# Fitting a nanobody to a helix-turn-helix regulator

A phenylalanine on one of the target's helices offers a binder both an aromatic ring to lean against and a backbone to hydrogen-bond with. Around it lie other nonpolar side chains and a polar loop. The target is a helix-turn-helix transcriptional regulator from Gemmiger, and the binder is a nanobody (VHH).

Target sequence: MTKELGQRIRAERTARKMTQEELAERADLHPTYIGQVERGEKSLTIASLEKIVEGLGISFSDLFENLQPPTKPASYAMKCYNIVNSYPEKTQKQFYDVLCAAEKLAK

Starting nanobody: QVQLVETGGGLVQPGGSLRLSCTASGFTDSDILLTWYRQAPGKQRELVAVIGTSDGRSNYTDSVRGRFTISRDNTKNMVYLQMNSLKPEDTAVYYCNVVGNNSWGQGTQVTVSS

This is the structural model for those sequences.
Amino acid sequence: MTKELGQRIRAERTARKMTQEELAERADLHPTYIGQVERGEKSLTIASLEKIVEGLGISFSDLFENLQPPTKPASYAMKCYNIVNSYPEKTQKQFYDVLCAAEKLAK
Amino acid sequence: QVQLVETGGGLVQPGGSLRLSCTASGFTDSDILLTWYRQAPGKQRELVAVIGTSDGRSNYTDSVRGRFTISRDNTKNMVYLQMNSLKPEDTAVYYCNVVGNNSWGQGTQVTVSS
């Protein structure tokens, strides 16, 4: 369940040319724990993640950037829903009326 | 299989509040990280909040810290996001997920407009 997060931590650490021992020292965690986390062998806690991001010098949210990309793009049905739902009800009806007219043409 | 259903979105005025709910079922691990993400039109999906089931701690992206609260109810497989002091910048589709799960629910739209 946390394998992808461990791989992200390794990528951020190696990009900064830190060893696992250096990150462990900065994060006030055991070096063995850092290795286990990076290999997906240990579950991560929020407390440990907070220490790790401090040791890396990045924000907490940086670890989650593109961590779980959609495996497929949002369907056009969902894209339409999101567009329409972002507007007040009167405007939503106007979009619905346009869709109804377009449906008659597509048949 | 993990199943995610988001509800509770809507249209609110700036300064208003909403509470989002997520039914998150089908996972078997006891040590998971539950998340809320959001995606505004034309932007990438971004983390909003995370809560750990093992330590009960939470964390937030800086732009929502102090305004949003993630919580969970283990007895109901529910994850919540309480959103207070809403701003137009919070307008997005909100998604819940579990770290390591690559399937997403349909999300729930939050629109903050005067």

All structures and effects on binding here are computed predictions, not measurements. Numbering is sequential along each chain, with no antibody scheme, and residues are the nanobody's unless marked as the target's.

That phenylalanine is target F64. In the starting design, framework L47 and CDR2 V50 rest against it and target F60, while Y37 hydrogen-bonds to its backbone. CDR2 also meets target I46, A47 and E50, and CDR3 reaches target M1, L5 and Q68. Each mutant is compared with the running best, initially this design.

## 1. D29→P and G100→D

What happens with D29→P in CDR1 and G100→D in CDR3?

Result: Predicted binding is greatly reduced. In the running best, D29 rests against target M1, and G100 makes a backbone-to-backbone hydrogen bond with it. The mutant cannot be placed reliably. Adding proline and removing glycine both restrict backbone shape, so either loop may have been distorted.

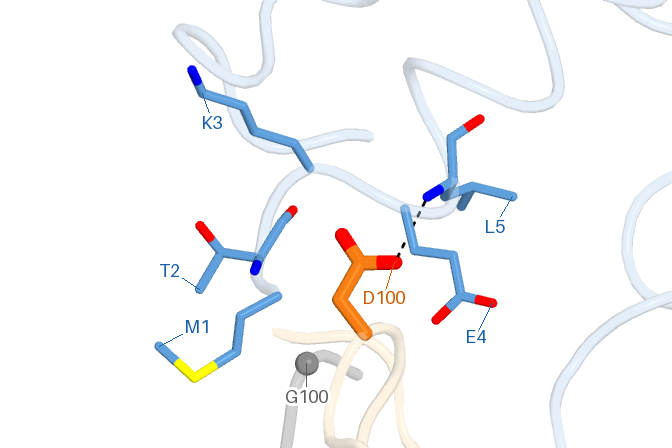
G100→D is shown with the old side chain in gray, the new one in orange and target residues M1 through L5 in blue. Dashes in these pictures mark polar contacts in a single prediction; the discussion ignores those that don't recur across predictions.

## 2. R57→S and N101→R

How does the design respond to R57→S in CDR2 with N101→R in CDR3?

Result: A large predicted loss. S57 still touches target I46 but gives up arginine's contact with target A47 and salt bridge to target E50. R101 loses the backbone hydrogen bond to target Q68. D55 and V98 also lose their hydrogen bonds to the target, suggesting that both loops loosen.

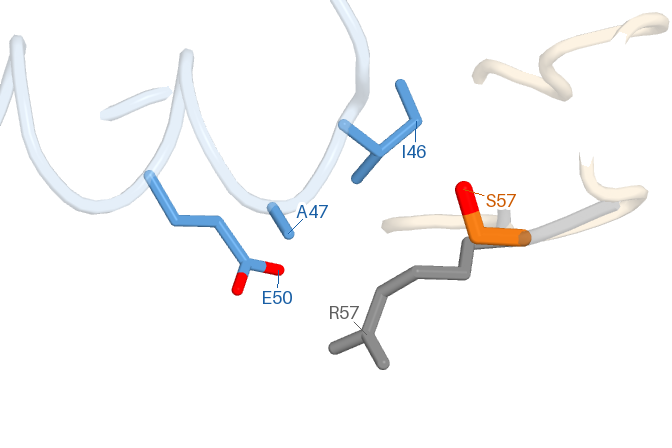
R57→S is shown beside target I46, A47 and E50.

## 3. S54→E and V98→E

What do two glutamates do, S54→E in CDR2 and V98→E in CDR3?

Result: The calculation strongly disfavors them. Position 54 stays at the fringe, near target T45. V98 lies against target M1 and bonds through its backbone to target Q68, whereas E98 only grazes the methionine. A charge may be a poor replacement beside that nonpolar side chain.

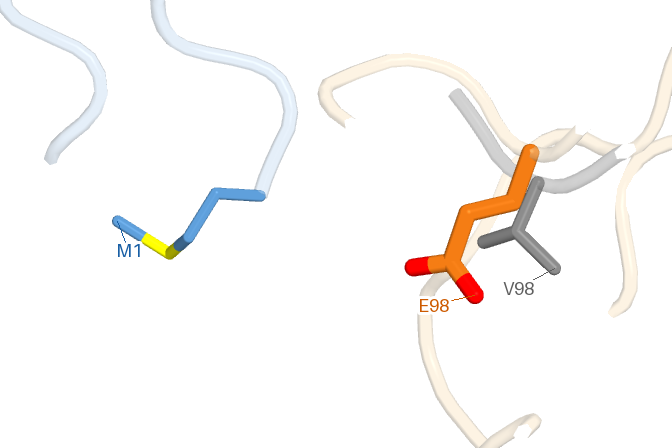
V98→E is shown with target M1.

## 4. D31→K and V99→N

Where does D31→K in CDR1, paired with V99→N in CDR3, lead?

Result: Predicted affinity decreases sharply. D31 originally just brushes target S43, while V99 makes a hydrophobic contact with target L5. No dependable binding mode emerges for the mutant. The polar amide at 99 is a plausible cause, though the charge reversal cannot be excluded.

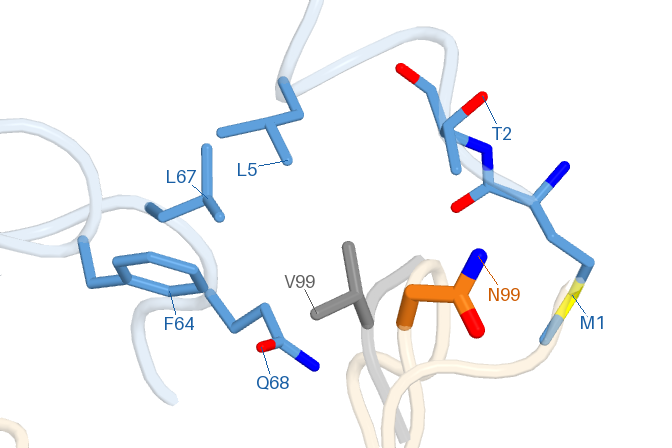
V99→N is overlaid on the earlier design's pose, near target L5, F64 and L67.

## 5. R57→G and V99→Q

What follows from R57→G in CDR2 and V99→Q in CDR3?

Result: The pair is expected to hurt badly. Glycine removes the side chain that meets target I46, A47 and E50, and glutamine puts a polar group where valine meets target L5. Either could matter, but the modelled complex is too uncertain to show new contacts.

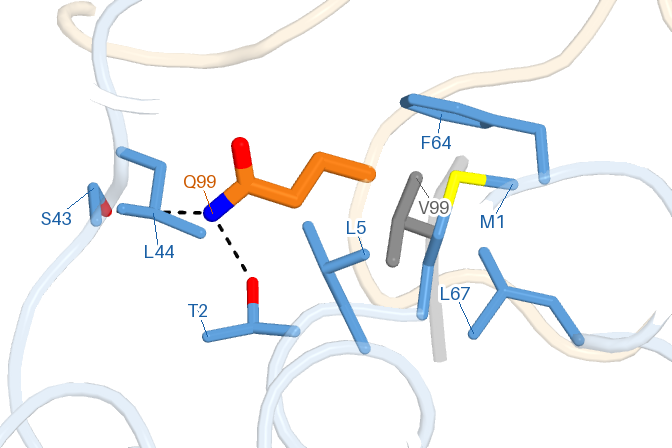
V99→Q is shown among target M1, L5, F64 and L67.

## 6. G52→D and N101→D

How do aspartates fare, with G52→D in CDR2 and N101→D in CDR3?

Result: Predicted binding falls steeply, and the nanobody finds no convincing placement. G52 lies just within reach of target I46, where aspartate may bring unwelcome bulk and charge. The other substitution could disturb the backbone hydrogen bond from N101 to target Q68.

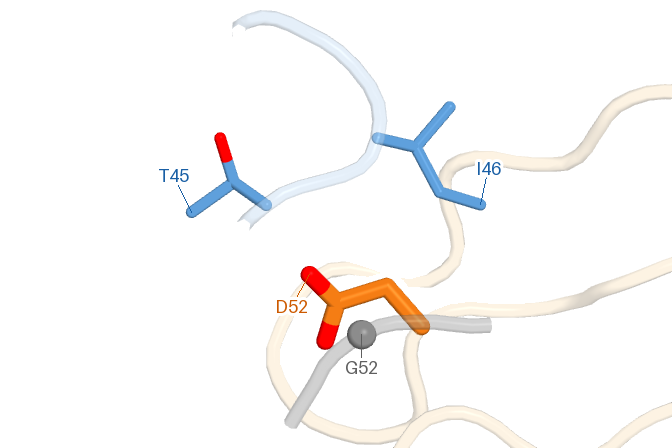
G52→D is shown next to target T45 and I46.

## 7. S58→R and V99→I

What is the effect of S58→R in CDR2 with V99→I in CDR3?

Result: Predicted binding is reduced. Position 58 only skims target I46 and E50, before and after. I99 trades valine's contact with target L5 for target F64 and L67, and framework Q44 gains a hydrogen bond to target N66. These contacts do not explain the loss.

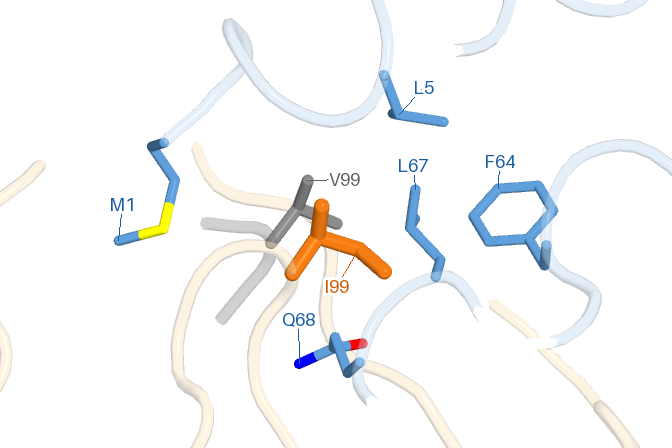
V99→I is shown with target L5, F64, L67 and Q68.

## 8. I51→F and R57→L

What comes of I51→F and R57→L, both in CDR2?

Result: Predicted binding is improved, and this mutant becomes the running best. F51, like the isoleucine before it, hardly reaches target I46. L57 keeps the contact with target I46 but drops target A47 and the salt bridge to target E50, so that bridge appears dispensable.

Elsewhere, L33 gains contact with target L49, T35 meets target F64, and Q39 hydrogen-bonds to target T71, while V98 leaves target M1 and W104 leaves target Q68. The nanobody may settle better onto the nonpolar patch, though neither substitution can be credited alone.

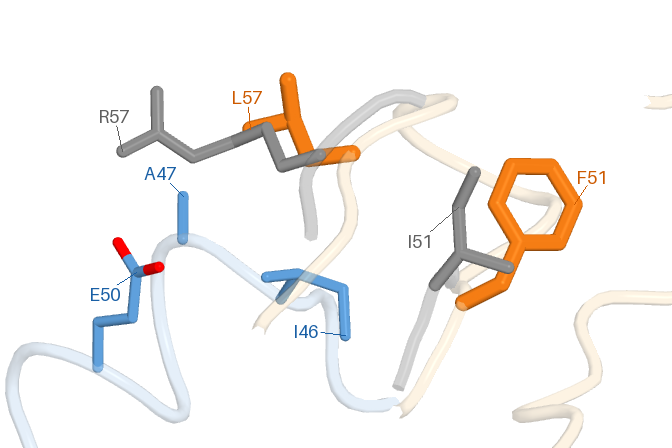
R57→L and I51→F are shown with target I46, A47 and E50.

## 9. L33→Y and N101→S

With F51 and L57 carried forward, what do L33→Y in CDR1 and N101→S in CDR3 do?

Result: They bring a large predicted loss. Y33 keeps target I46, exchanges target L49 for target L5 and L44, and hydrogen-bonds to the latter's backbone. S101 loses the backbone bond to target Q68, N102 leaves target P69, and W104 loses its bond to target P70. A weaker hold on this loop may outweigh the tyrosine's new contacts.

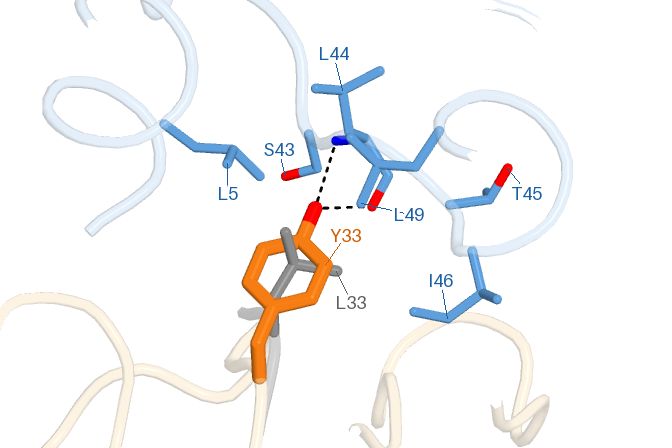
L33→Y is shown among target L5, L44, I46 and L49.

## 10. D55→N and V99→F

How does D55→N in CDR2 combine with V99→F in CDR3?

Result: The mutant is heavily disfavored by the calculation and has no trustworthy pose. D55 hydrogen-bonds to the backbone of target I46 and A47 at the start of a helix, where a negative charge generally suits better than a neutral amide. V99, which in the running best lies against target F64 and L67, may also lack room to grow into a ring.

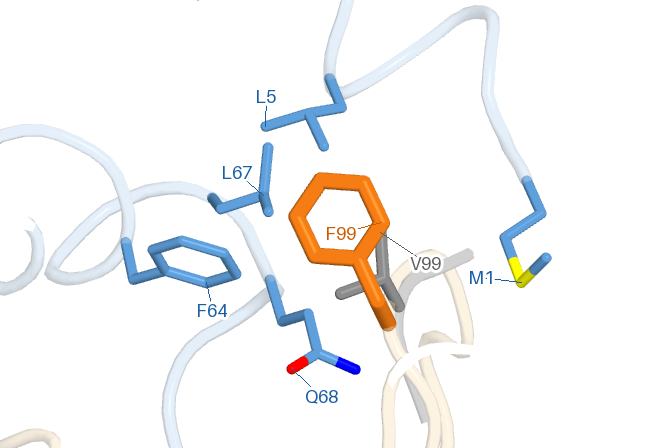
V99→F is overlaid on the earlier design's pose, beside target F64, L67 and Q68.

## 11. V50→A and L57→M

What happens when CDR2 takes V50→A and L57→M?

Result: Predicted affinity decreases greatly. V50 spans target I46, F60 and F64, but alanine reaches only target F60. M57 touches target I46 just as leucine does. Framework hydrogen bonds to target F64, Q68 and T71 are lost or rearranged. An underfilled hydrophobic center seems the likeliest explanation.

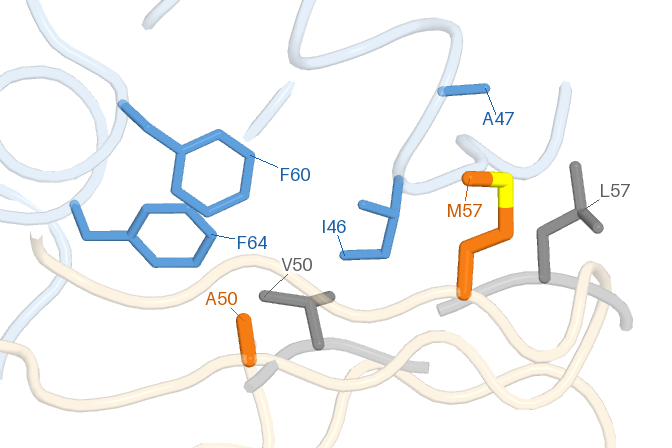
V50→A and L57→M are shown with target I46, A47, F60 and F64.

## 12. L57→W and G100→P

What about L57→W in CDR2 alongside G100→P in CDR3?

Result: A large loss is predicted, with no reliable complex to inspect. L57 sits against target I46, and G100 passes lightly by target M1, E4 and Q68. Tryptophan may crowd the helix, or proline may force CDR3 out of shape.

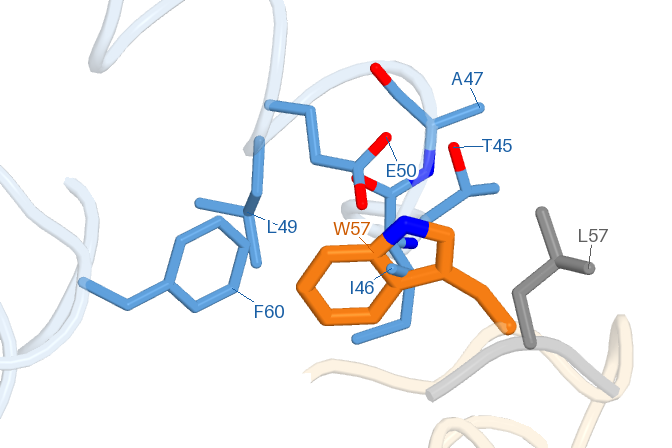
L57→W is overlaid on the earlier design's pose, near target I46, A47 and E50.

## 13. L33→P and T35→I

How does CDR1 respond to L33→P and T35→I?

Result: Predicted binding is much reduced, and the mutant's position on the target is unresolved. In the running best, L33 contacts target I46 and L49, and T35 contacts target F64. Proline lacks leucine's reach and could bend the backbone, while isoleucine may be too bulky beside the ring.

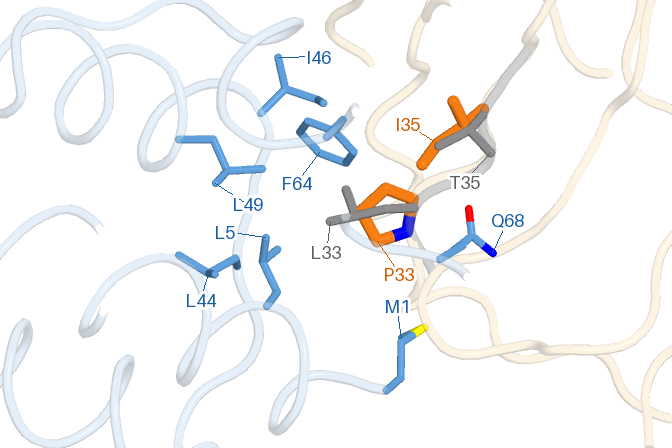
L33→P and T35→I are overlaid on the earlier design's pose, with target I46, L49 and F64.

## 14. T35→P and V99→I

What follows from T35→P in CDR1 and V99→I in CDR3?

Result: A predicted gain, and both substitutions join the running best. P35 touches target F64 more lightly than threonine does. I99 retains target F64 and L67 and adds target Q68. W104 also regains contact with target Q68, and the L47 backbone hydrogen-bonds to target E65.

Isoleucine's extra carbon may fill the space better. Yet V99→I is also part of the predicted loss in mutant 7, so the accompanying substitution or the surrounding sequence evidently matters.

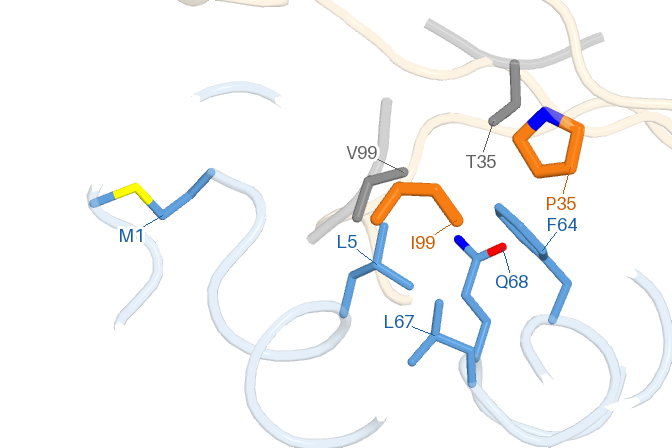
V99→I and T35→P are shown with target F64, L67 and Q68.

## 15. S58→R and N101→Y

With P35 and I99 in place, how do S58→R in CDR2 and N101→Y in CDR3 fare?

Result: They are expected to hurt considerably. Position 58 remains peripheral, near target I46 and E50. Y101 loses the backbone bond to target Q68 and finds no lasting contact, while Q39 and R45 lose hydrogen bonds to target E65, Q68 and T71. This suggests a loosened hold on the target's loop.

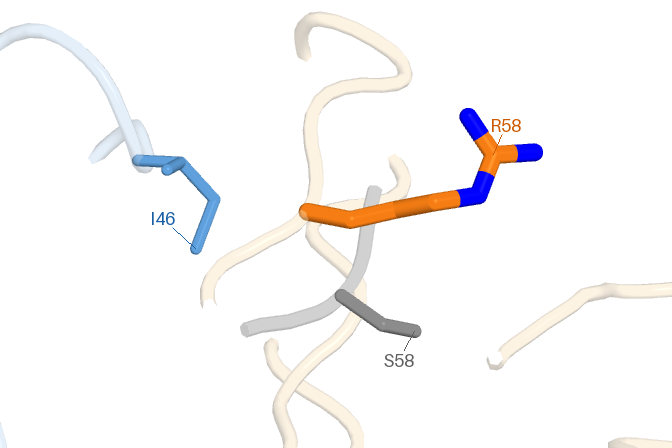
S58→R is shown with target I46.

## 16. F51→G and N59→R

What is the effect of F51→G and N59→R in CDR2?

Result: Predicted affinity drops steeply, leaving no credible pose. F51 has little contact with the target, so glycine may instead remove support within the nanobody. N59 hydrogen-bonds to target E50 and rests on target F60. Arginine could pair with that glutamate in principle, but may be too long here.

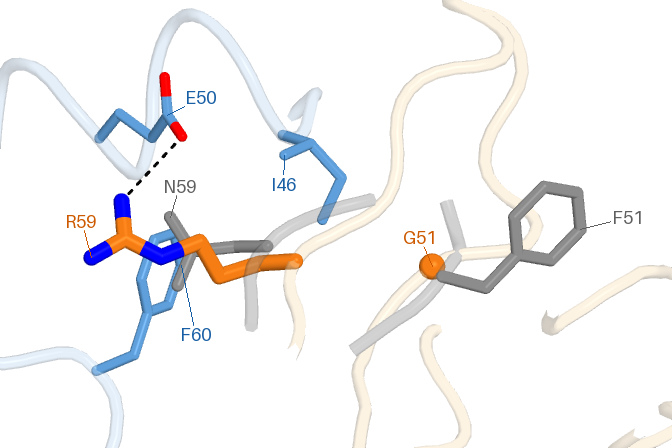
N59→R and F51→G are shown with target I46, E50 and F60.

## 17. G52→L and V98→L

What do two leucines do, G52→L in CDR2 and V98→L in CDR3?

Result: The calculation strongly disfavors the pair and cannot settle on a placement. As with aspartate in mutant 6, a side chain at 52 may not fit beside target I46. Leucine at 98 could also shift the backbone that bonds to target Q68.

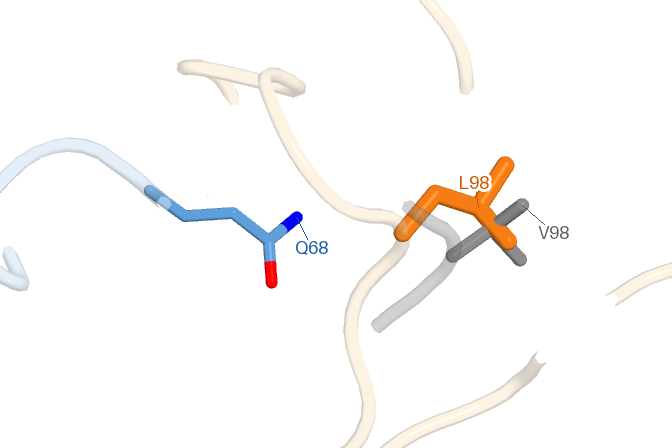
V98→L is overlaid on the earlier design's pose, next to target Q68.

## 18. L33→F and V50→Y

How do aromatic rings fare, with L33→F in CDR1 and V50→Y in CDR2?

Result: Predicted binding is greatly reduced, and the new contacts cannot be read with confidence. Between them, L33 and V50 already cover target I46, L49, F60 and F64. Larger rings probably overfill this patch.

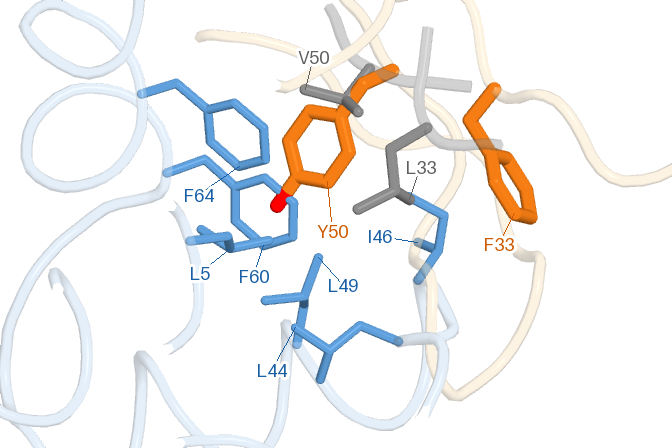
V50→Y and L33→F are overlaid on the earlier design's pose, among target I46, L49, F60 and F64.

## 19. S58→G and N59→S

What comes of shortening CDR2 side chains with S58→G and N59→S?

Result: Predicted affinity decreases. G58 stays at the edge of the interface, and S59 preserves both the hydrogen bond to target E50 and the contact with target F60. The contacts leave this loss unexplained.

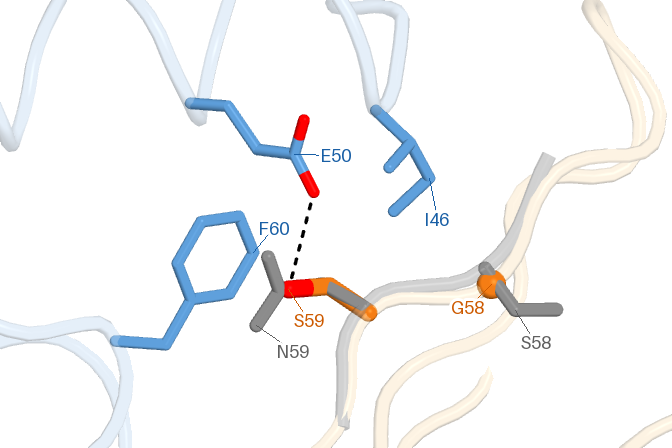
N59→S and S58→G are shown with target I46, E50 and F60.

## The overall best design

Mutant 14 is the overall best, carrying T35→P, I51→F, R57→L and V99→I. Its predicted binding is greatly improved over the start, and its interface is modelled with confidence.

Final nanobody: QVQLVETGGGLVQPGGSLRLSCTASGFTDSDILLPWYRQAPGKQRELVAVFGTSDGLSNYTDSVRGRFTISRDNTKNMVYLQMNSLKPEDTAVYYCNVIGNNSWGQGTQVTVSS

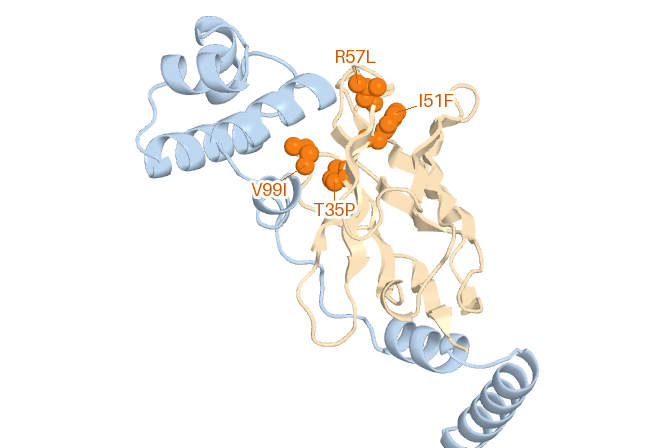
The whole final complex is shown with the target in pale blue, the nanobody in pale orange and the side chains that differ from the start as orange spheres.

## What this target wants from a binder

The predictions favor medium-sized aliphatic side chains against the target's hydrophobic patch of I46, L49, F60, F64 and L67. The nanobody supplies L33, V50, L57 and I99, with P35 and F51 accepted nearby. At the rim, the favored design keeps D55 against the backbone of target I46 and A47, and N59 against target E50, with no need for a salt bridge from position 57.

The predictions also favor hydrogen bonds along the target's stretch from F64 to T71. The backbones of V98 and N101 meet target Q68, supported along that stretch by framework Y37, Q39, R45 and W104.

Because substitutions come in pairs, warnings about single positions are inferences. The calculation disfavors mutants that shrink V50, put aromatic rings at 33, 50, 57 or 99, or place charged or polar side chains at 98 or 99. It likewise disfavors every mutant that replaces G52, D55, S58, N59, G100 or N101. Overall, it favors filling the hydrophobic patch without crowding it while preserving the hydrogen bonds on either side.